Researcher: This site on an outer membrane efflux protein from Pasteurellaceae is a helical surface where leucines and aromatic rings lie among charged and polar side chains. How does a 77-residue minibinder cover the oily parts while satisfying their polar neighbours?

The target sequence is: MKSSESAAKAAETRRMPSINLEGSASRHEREVYVGVSWDIYNQASKYEVEKSQYTKAAAEAKLREIQLDVTEKARTAELEMFRSQKLAKTTQRQIKLQRKVVDDTELQFDIATKSLLNLLDAYQELTSVQAEEVAARNDYRDAALLYLVSQAKVASWAGFSTLNLTEEKGK

The starting binder is: MRREERLARLRRLSPEETAELKRRIIGIGRLFDRVADALSEDPDSPELIREYREAQALFREARDIAEDLEAVERERR

Predicted structure:
């Protein structure tokens, strides 16, 4: 097949067929042969353009999908960071109050106004709130990590898109 | 140890032995609180996580004993 440049040069278009009609002497046979060859060439060119357009549209749809997914993950991580930080602060206050309850219950046990089981309940409650506070701090750290990963993924995608794309004629 | 065997042992304790048992139970409660506080300061320490689980197990046993001791003391009233 002749290059696009040869077709353009022959008639200032890249779609001009070859002037050499393959040497057929029959006038009627030559016209039919040229017509069939031209139709086949035009059909192949349309298919390649349509395939390229579908490939570009699919890539653009995938990019939008990735951007939406990352945005949703980042928002979810931010909400979890806020929730877990607030829970950590609340449980920190509860620990302080429960330490006072333990101290008071120990005194009340010493003067026999509280039972041994009352005192053990106070120890258990303090330990439970301490465990909840640790869990909240761990949840915050996990959510913060997920947020940072989502931001890094956006930057990595933007870098790859810049490196892999030829300049587009308008966006 | 089965509960009935423990109850029988608890019924035989003198008042002084009972007071010492209560002090040991309280000591386990204070230990559990101290280990939980230490783990709060360094939550990723494998050693402190293991110590927490051990202290928790001891506390559960101590609580079971305290429940049976209270039941024995109610019988005597």
């Amino acid at each position: 097949m002749k290059s696009s440049e040869s077709a353009a040069k022959a008639a200032e278009t890249r779609r001009m067929p070859s002037i050499n009609l393959e040497g057929s002497a029959s006038r009627h046979e030559r016209e039919v042969y040229v017509g069939v060859s031209w139709d086949i060439y035009n059909q192949a060119s349309k298919y390649e353009v349509e395939k390229s357009q579908y490939t570009k549209a699919a890539a653009e749809a995938k990019l939008r999908e990735i951007q939406l997914d990352v945005t949703e993950k980042a928002r979810t991580a931010e909400l979890e960071m806020f929730r877990s930080q607030k829970l950590a602060k609340t449980t920190q206050r509860q620990i302080k109050l429960q330490r006072k309850v333990v101290d008071d219950t120990e005194l009340q046990f010493d003067i026999a106004t509280k039972s041994l089981l009352n005192l053990l309940d106070a120890y258990q409650e303090l330990t439970s709130v301490q465990a909840e506070e640790v869990a909240a701090r761990n949840d915050y750290r996990d959510a913060a990590l997920l947020y940072l990963v989502s931001q890094a993924k956006v930057a990595s995608w933007a870098g790859f898109s810049t490196l892999n794309l030829t300049e587009e004629k308008g966006k | 140890m089965r509960r009935e065997e423990r109850l029988a042992r608890l019924r035989r304790l003198s008042p002084e032995e009972t007071a010492e048992l209560k002090r040991r139970i309280i000591g386990i409660g204070r230990l559990f609180d101290r280990v939980a506080d230490a783990l709060s300061e360094d939550p990723d320490s494998p050693e402190l996580i293991r110590e927490y689980r051990e202290a928790q197990a001891l506390f559960r046993e101590a609580r079971d004993i305290a429940e049976d001791l209270e039941a024995v003391e109610r019988e005597r009233r």

Modeller: It begins by laying its second and third helices against that surface. Every structure and change in binding here is computed, not measured.

Researcher: The first round is Lys22Ile in the binder's second helix, where the lysine only grazes the target's Leu116. Improvement or regression?

Modeller: A predicted improvement, so it becomes the working design. Ile22 rests against the target's Phe109 and Leu116, and a branched hydrocarbon probably suits that oily patch better than a charged lysine.

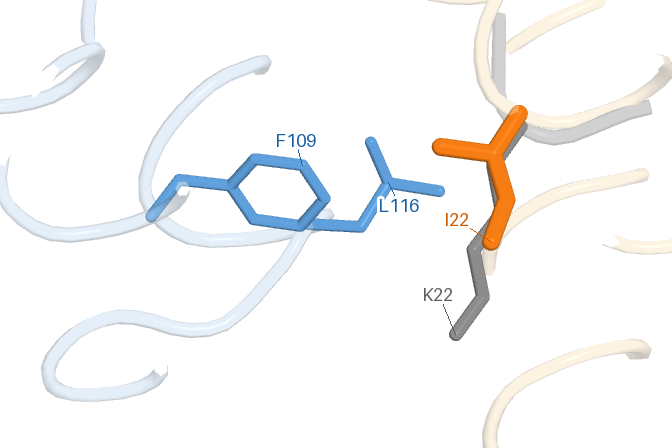
Lys22Ile beside the target's Phe109 and Leu116, with the old side chain gray, the new one orange and target residues blue. The close-ups each come from a single predicted structure, whose polar contacts are dashed; the description keeps to bonds found in a majority of the models.

Researcher: Are Arg30Ile and Ala62Ile worth making together? Arg30 forms a salt bridge with the target's Glu106 and touches Tyr123; Ala62, in the third helix, brushes Leu120.

Modeller: Probably not; predicted binding falls sharply, and both are dropped. No reliable bound arrangement emerges. Losing the charge pair or crowding position 62 could be responsible.

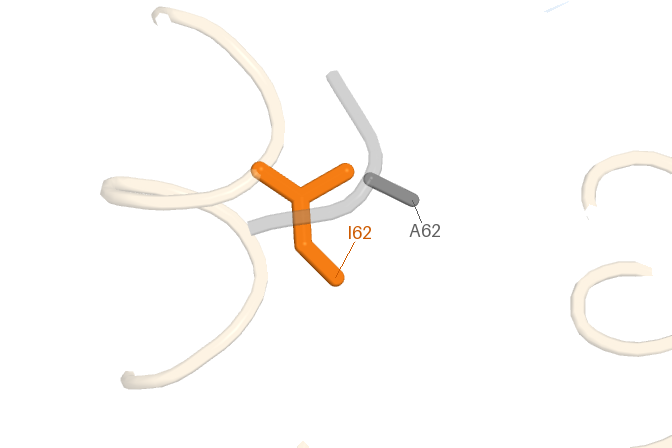
Ala62Ile overlaid on the earlier pose, with no target residue near enough to draw.

Researcher: Do Ser40Leu and Arg63Tyr do anything? Ser40 hydrogen-bonds to the target's Glu133 and Arg137, while Arg63 lies on Leu120 and pairs with Asp121.

Modeller: Yes, they strengthen predicted binding, and both are kept. Leu40 covers the target's Gln130, Glu133 and Val134, retaining a backbone hydrogen bond to Arg137. Tyr63 spans Leu117 and Leu120 and hydrogen-bonds to Asp121. Both plausibly bury more nonpolar surface, though their contributions can't be separated.

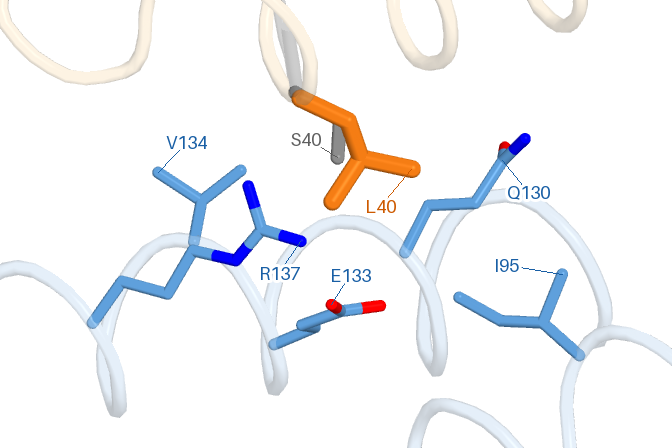
Ser40Leu with the target's Ile95, Gln130, Glu133, Val134 and Arg137.

Researcher: How does Ala62Leu with Glu70Trp compare with the working design? Ala62 skims the target's Leu120, and Glu70 leans on Leu117.

Modeller: A large predicted regression, so neither stays. The binder's placement becomes uncertain. Both side chains grow, which may obstruct the third helix, but either could be the cause.

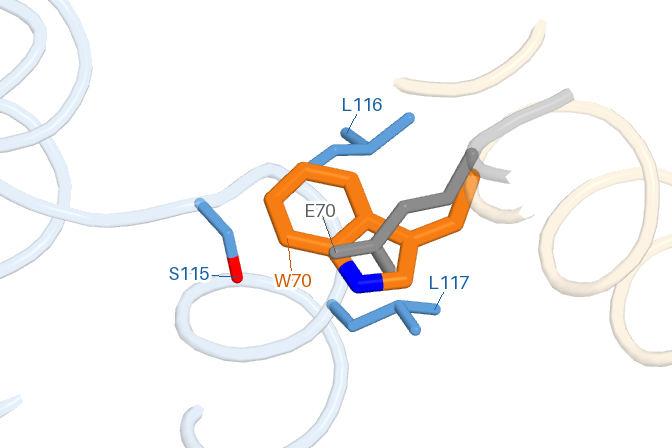
Glu70Trp overlaid on the earlier pose, near the target's Ser115, Leu116 and Leu117.

Researcher: Would Ile26Tyr with Glu67Trp pay off? Ile26, in the second helix, meets the target's Phe109, Leu116 and Leu119; Glu67, in the third, touches Leu117.

Modeller: Probably not; binding is expected to fall, and both are discarded. Trp67 still touches Leu117, but Tyr26 loses Leu116. The binder's Ile22 also leaves Phe109, and its Arg30 parts from Glu106. The added bulk may shift the helices.

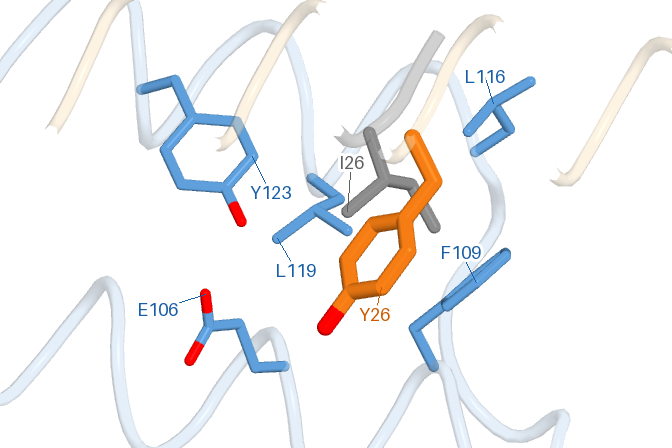
Ile26Tyr with the target's Glu106, Phe109, Leu116, Leu119 and Tyr123.

Researcher: Does Glu70Leu alone change anything? That glutamate sits against the target's Leu117.

Modeller: Yes, it greatly weakens predicted binding, so Glu70 stays. The variant has no dependable pose. Leucine beside leucine looks attractive, but this position may need a polar tip facing water. That would also fit the tryptophan result, though the contacts don't settle it.

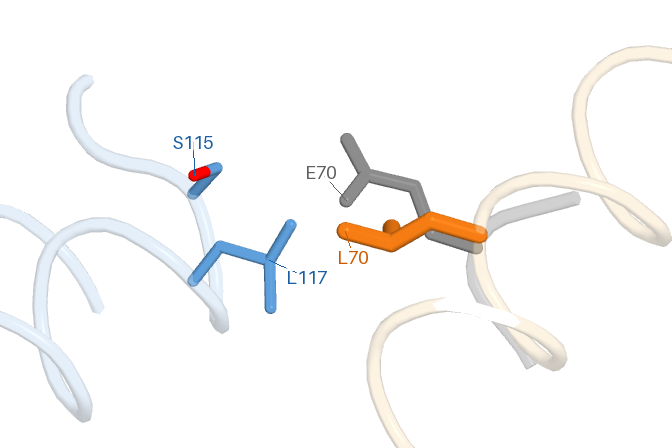
Glu70Leu near the target's Ser115 and Leu117.

Researcher: Is Ile26Ala a step forward or back? It trims the side chain touching the target's Phe109, Leu116 and Leu119.

Modeller: Neither; it is predicted to perform on par, and the working design keeps isoleucine. Ala26 reaches only Phe109, and the binder's Arg30 loses its salt bridge. New contacts may compensate, including the binder's Asp37 with the target's Gln130 and its Pro43 with Val134.

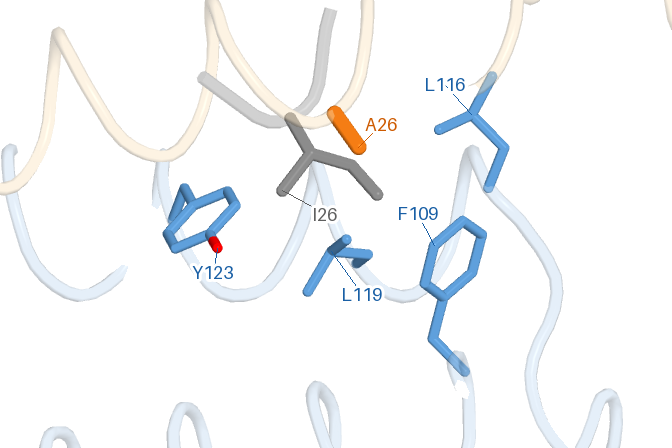
Ile26Ala with the target's Phe109, Leu116, Leu119 and Tyr123.

Researcher: Is Tyr63Glu worthwhile? The tyrosine covers the target's Leu117 and Leu120 and hydrogen-bonds to Asp121.

Modeller: Probably not; a steep drop is predicted, so Tyr63 remains. Glu63 still touches Leu120, but gives up Leu117 and the hydrogen bond, and places a negative charge beside Asp121. Repulsion and reduced packing likely both matter, since arginine and tyrosine could each partner that aspartate.

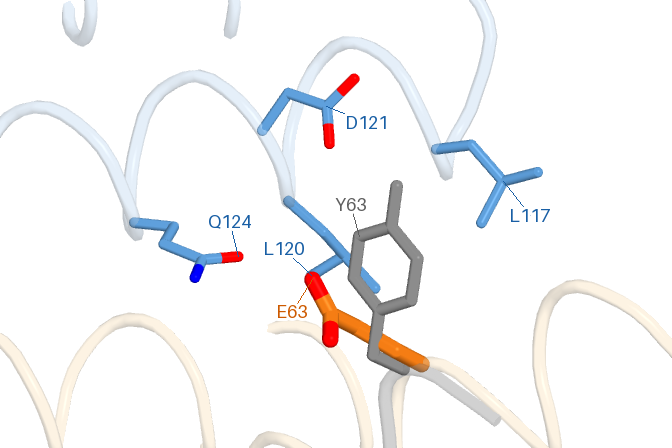
Tyr63Glu with the target's Leu117, Leu120, Asp121 and Gln124.

Researcher: Does Ile26Tyr with Ala36His affect binding? Ile26 occupies the patch around the target's Phe109, and Ala36, further along the same helix, lies against Thr127 and Gln130.

Modeller: Yes, predicted binding is much weaker, and neither is kept. No convincing complex forms. Tyr26 still allowed one when paired with Trp67, so crowding by His36 is a suspect, although it isn't isolated.

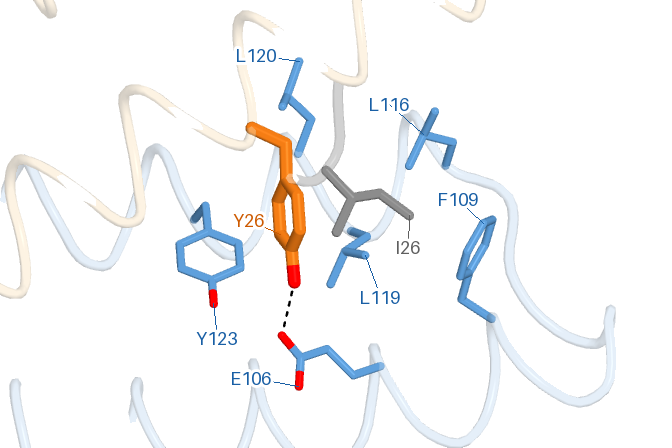
Ile26Tyr amid the target's Glu106, Phe109, Leu116, Leu119, Leu120 and Tyr123.

Researcher: Are Pro43Asn and Asp44Asn, in the binder's loop, a gain or a loss? Pro43 lightly touches the target's Val134, Arg137 and Asn138; Asp44 forms a salt bridge with Arg141.

Modeller: A large predicted loss, so the loop stays as it is. The docking becomes unreliable. Removing proline may loosen the loop, while neutralizing the aspartate removes its charge attraction to Arg141; either could matter.

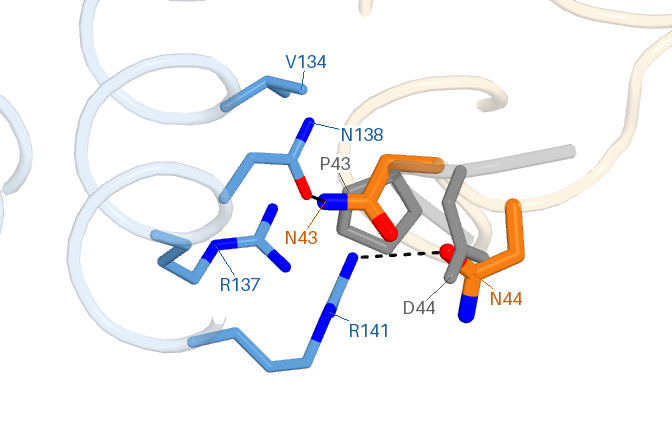
Pro43Asn and Asp44Asn near the target's Val134, Arg137, Asn138 and Arg141.

Researcher: What about Asp33Met in the second helix: worth it? The aspartate pairs with the target's Arg99, touches Leu126 and hydrogen-bonds to Gln130.

Modeller: Probably, yes. A gain is predicted, and Met33 joins the working design. It nestles against the target's Val102, Tyr123 and Leu126, while the binder's Asp37 picks up a hydrogen bond to Gln130. A flexible nonpolar chain likely suits these neighbours better than a carboxylate, which is costly to strip of water.

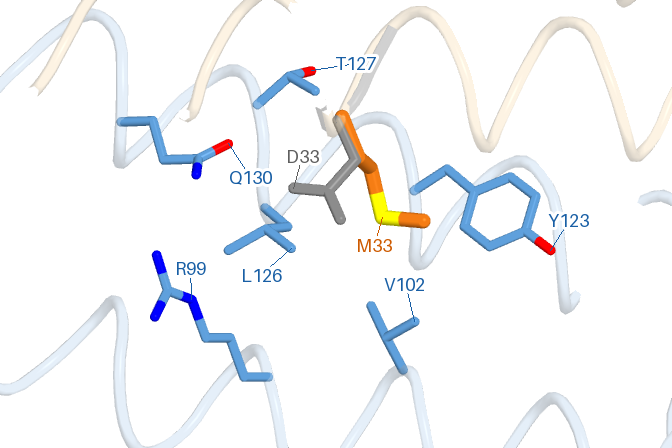
Asp33Met with the target's Arg99, Val102, Tyr123, Leu126, Thr127 and Gln130.

Researcher: Do Ala36Glu and Glu70Leu make a difference? Ala36 faces the target's Thr127 and Gln130, and Glu70 contacts Leu117.

Modeller: Yes, they weaken predicted binding greatly, and both are set aside. There is no trustworthy pose. Glu70Leu does that by itself, so this round says little about position 36.

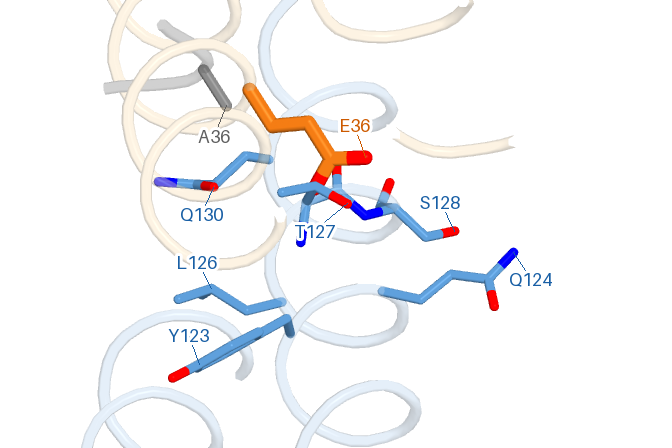
Ala36Glu overlaid on the earlier pose, near the target's Tyr123, Gln124, Leu126, Thr127, Ser128 and Gln130.

Researcher: Is Ile49Arg better or worse? This third-helix isoleucine has no consistent target contact.

Modeller: Neither; the prediction is about level, and Ile49 stays. Arg49 comes near the target's Arg141, a like charge, while the binder's Met33 gains contact with Thr127. Water may screen the repulsion at this edge.

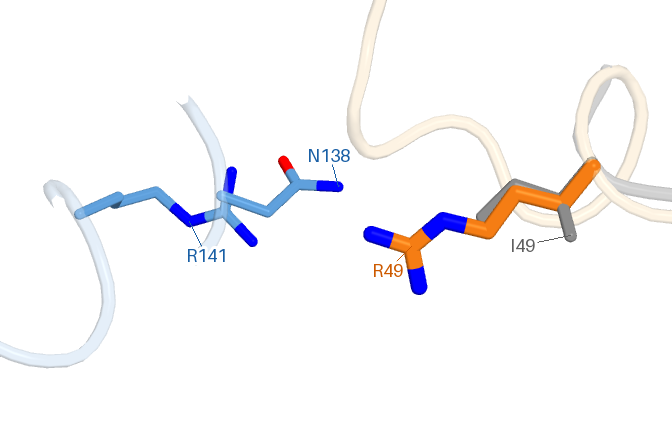
Ile49Arg near the target's Asn138 and Arg141.

Researcher: Is there value in Arg30Glu with Ala66Ile? Arg30 pairs with the target's Glu106, and Ala66, in the third helix, sits on Leu116.

Modeller: Probably not; binding is expected to fall a long way, so both are dropped. The binder finds no clear placement. Glu30 could repel Glu106, and Ile66 could crowd Leu116. Losing the salt bridge is unlikely to be the whole story, as the Ile26Ala variant tolerates that.

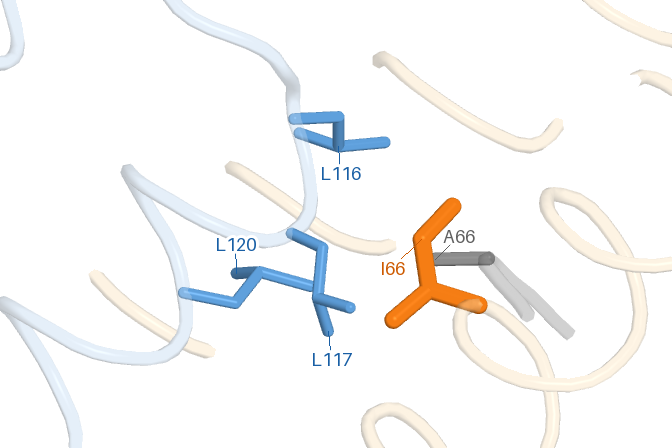
Ala66Ile with the target's Leu116, Leu117 and Leu120.

Researcher: Do Arg24Glu and Leu31Ala do anything at all? Both positions are in the second helix, without lasting target contacts.

Modeller: Yes, they strengthen predicted binding, and both are carried forward. Neither new residue holds a contact either, so the interface doesn't explain the gain. An effect on the binder's own fold or charge is possible.

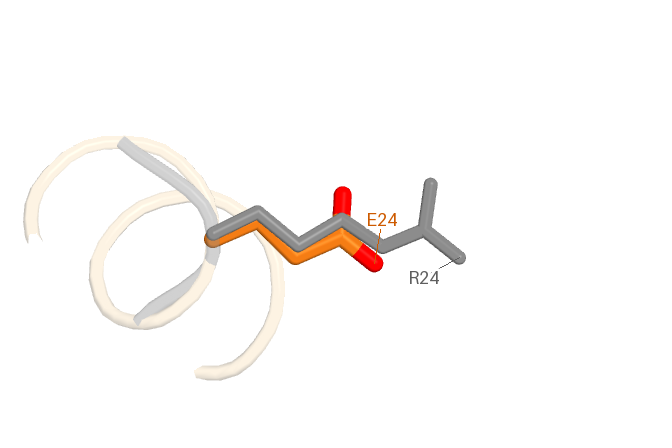
Arg24Glu, with no target residue close enough to show.

Researcher: Are Asp42Met and Glu67His an improvement or a regression? Asp42, in the loop, has no regular target partner, and Glu67 touches the target's Leu117.

Modeller: Neither; they are predicted to be on par, and the working design is unchanged. Met42 finds no partner, and His67 keeps the Leu117 contact. The binder's Pro43 gains Val134 and its Tyr52 hydrogen-bonds to the backbone of Thr127, apparently without net benefit.

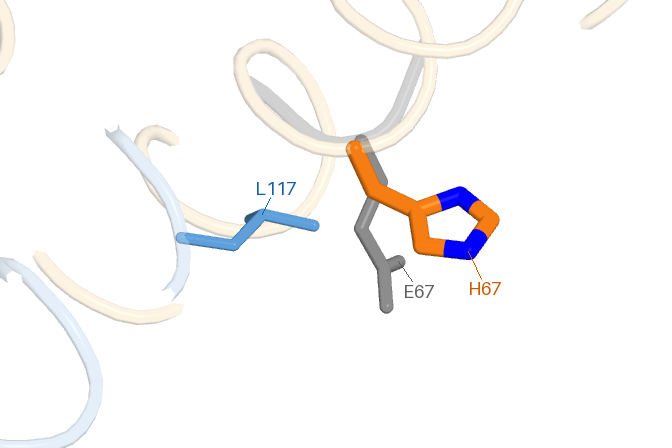
Glu67His beside the target's Leu117.

Researcher: Which design comes out best overall?

Modeller: The one carrying Lys22Ile, Arg24Glu, Leu31Ala, Asp33Met, Ser40Leu and Arg63Tyr. It is predicted to bind far better than the start, with a confidently modelled interface.

Its sequence is: MRREERLARLRRLSPEETAELIREIIGIGRAFMRVADALLEDPDSPELIREYREAQALFREAYDIAEDLEAVERERR

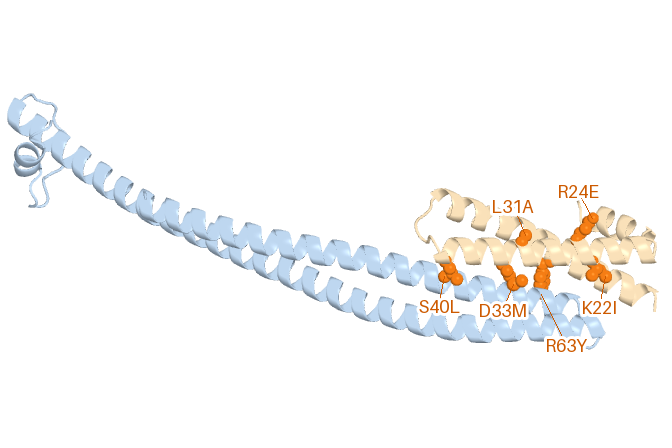
The final complex, with the target pale blue, the binder pale orange and side chains that differ from the start as orange spheres.

Researcher: So what does this target want from a binder?

Modeller: The predictions favor nonpolar side chains along the binder's second helix: Ile22, Ile25 and Ile26 on the patch formed by the target's Phe109, Leu116 and Leu120, Met33 against Val102, Tyr123 and Leu126, and Leu40 by Val134. Position 26 also tolerates alanine. On the third helix, Phe59 and Tyr63 cover the target's Leu120, with the tyrosine also hydrogen-bonding to Asp121. Around these, the binder's Arg30, Asp37 and Asp44 pair with the target's Glu106, Arg99 and Arg141.

They disfavor an acid at binder position 63 and leucine in place of Glu70. Less certainly, because the evidence comes from paired substitutions, they favor keeping Ala36, Ala62 and Ala66 small, avoiding tyrosine at 26, and preserving Arg30, Pro43 and Asp44.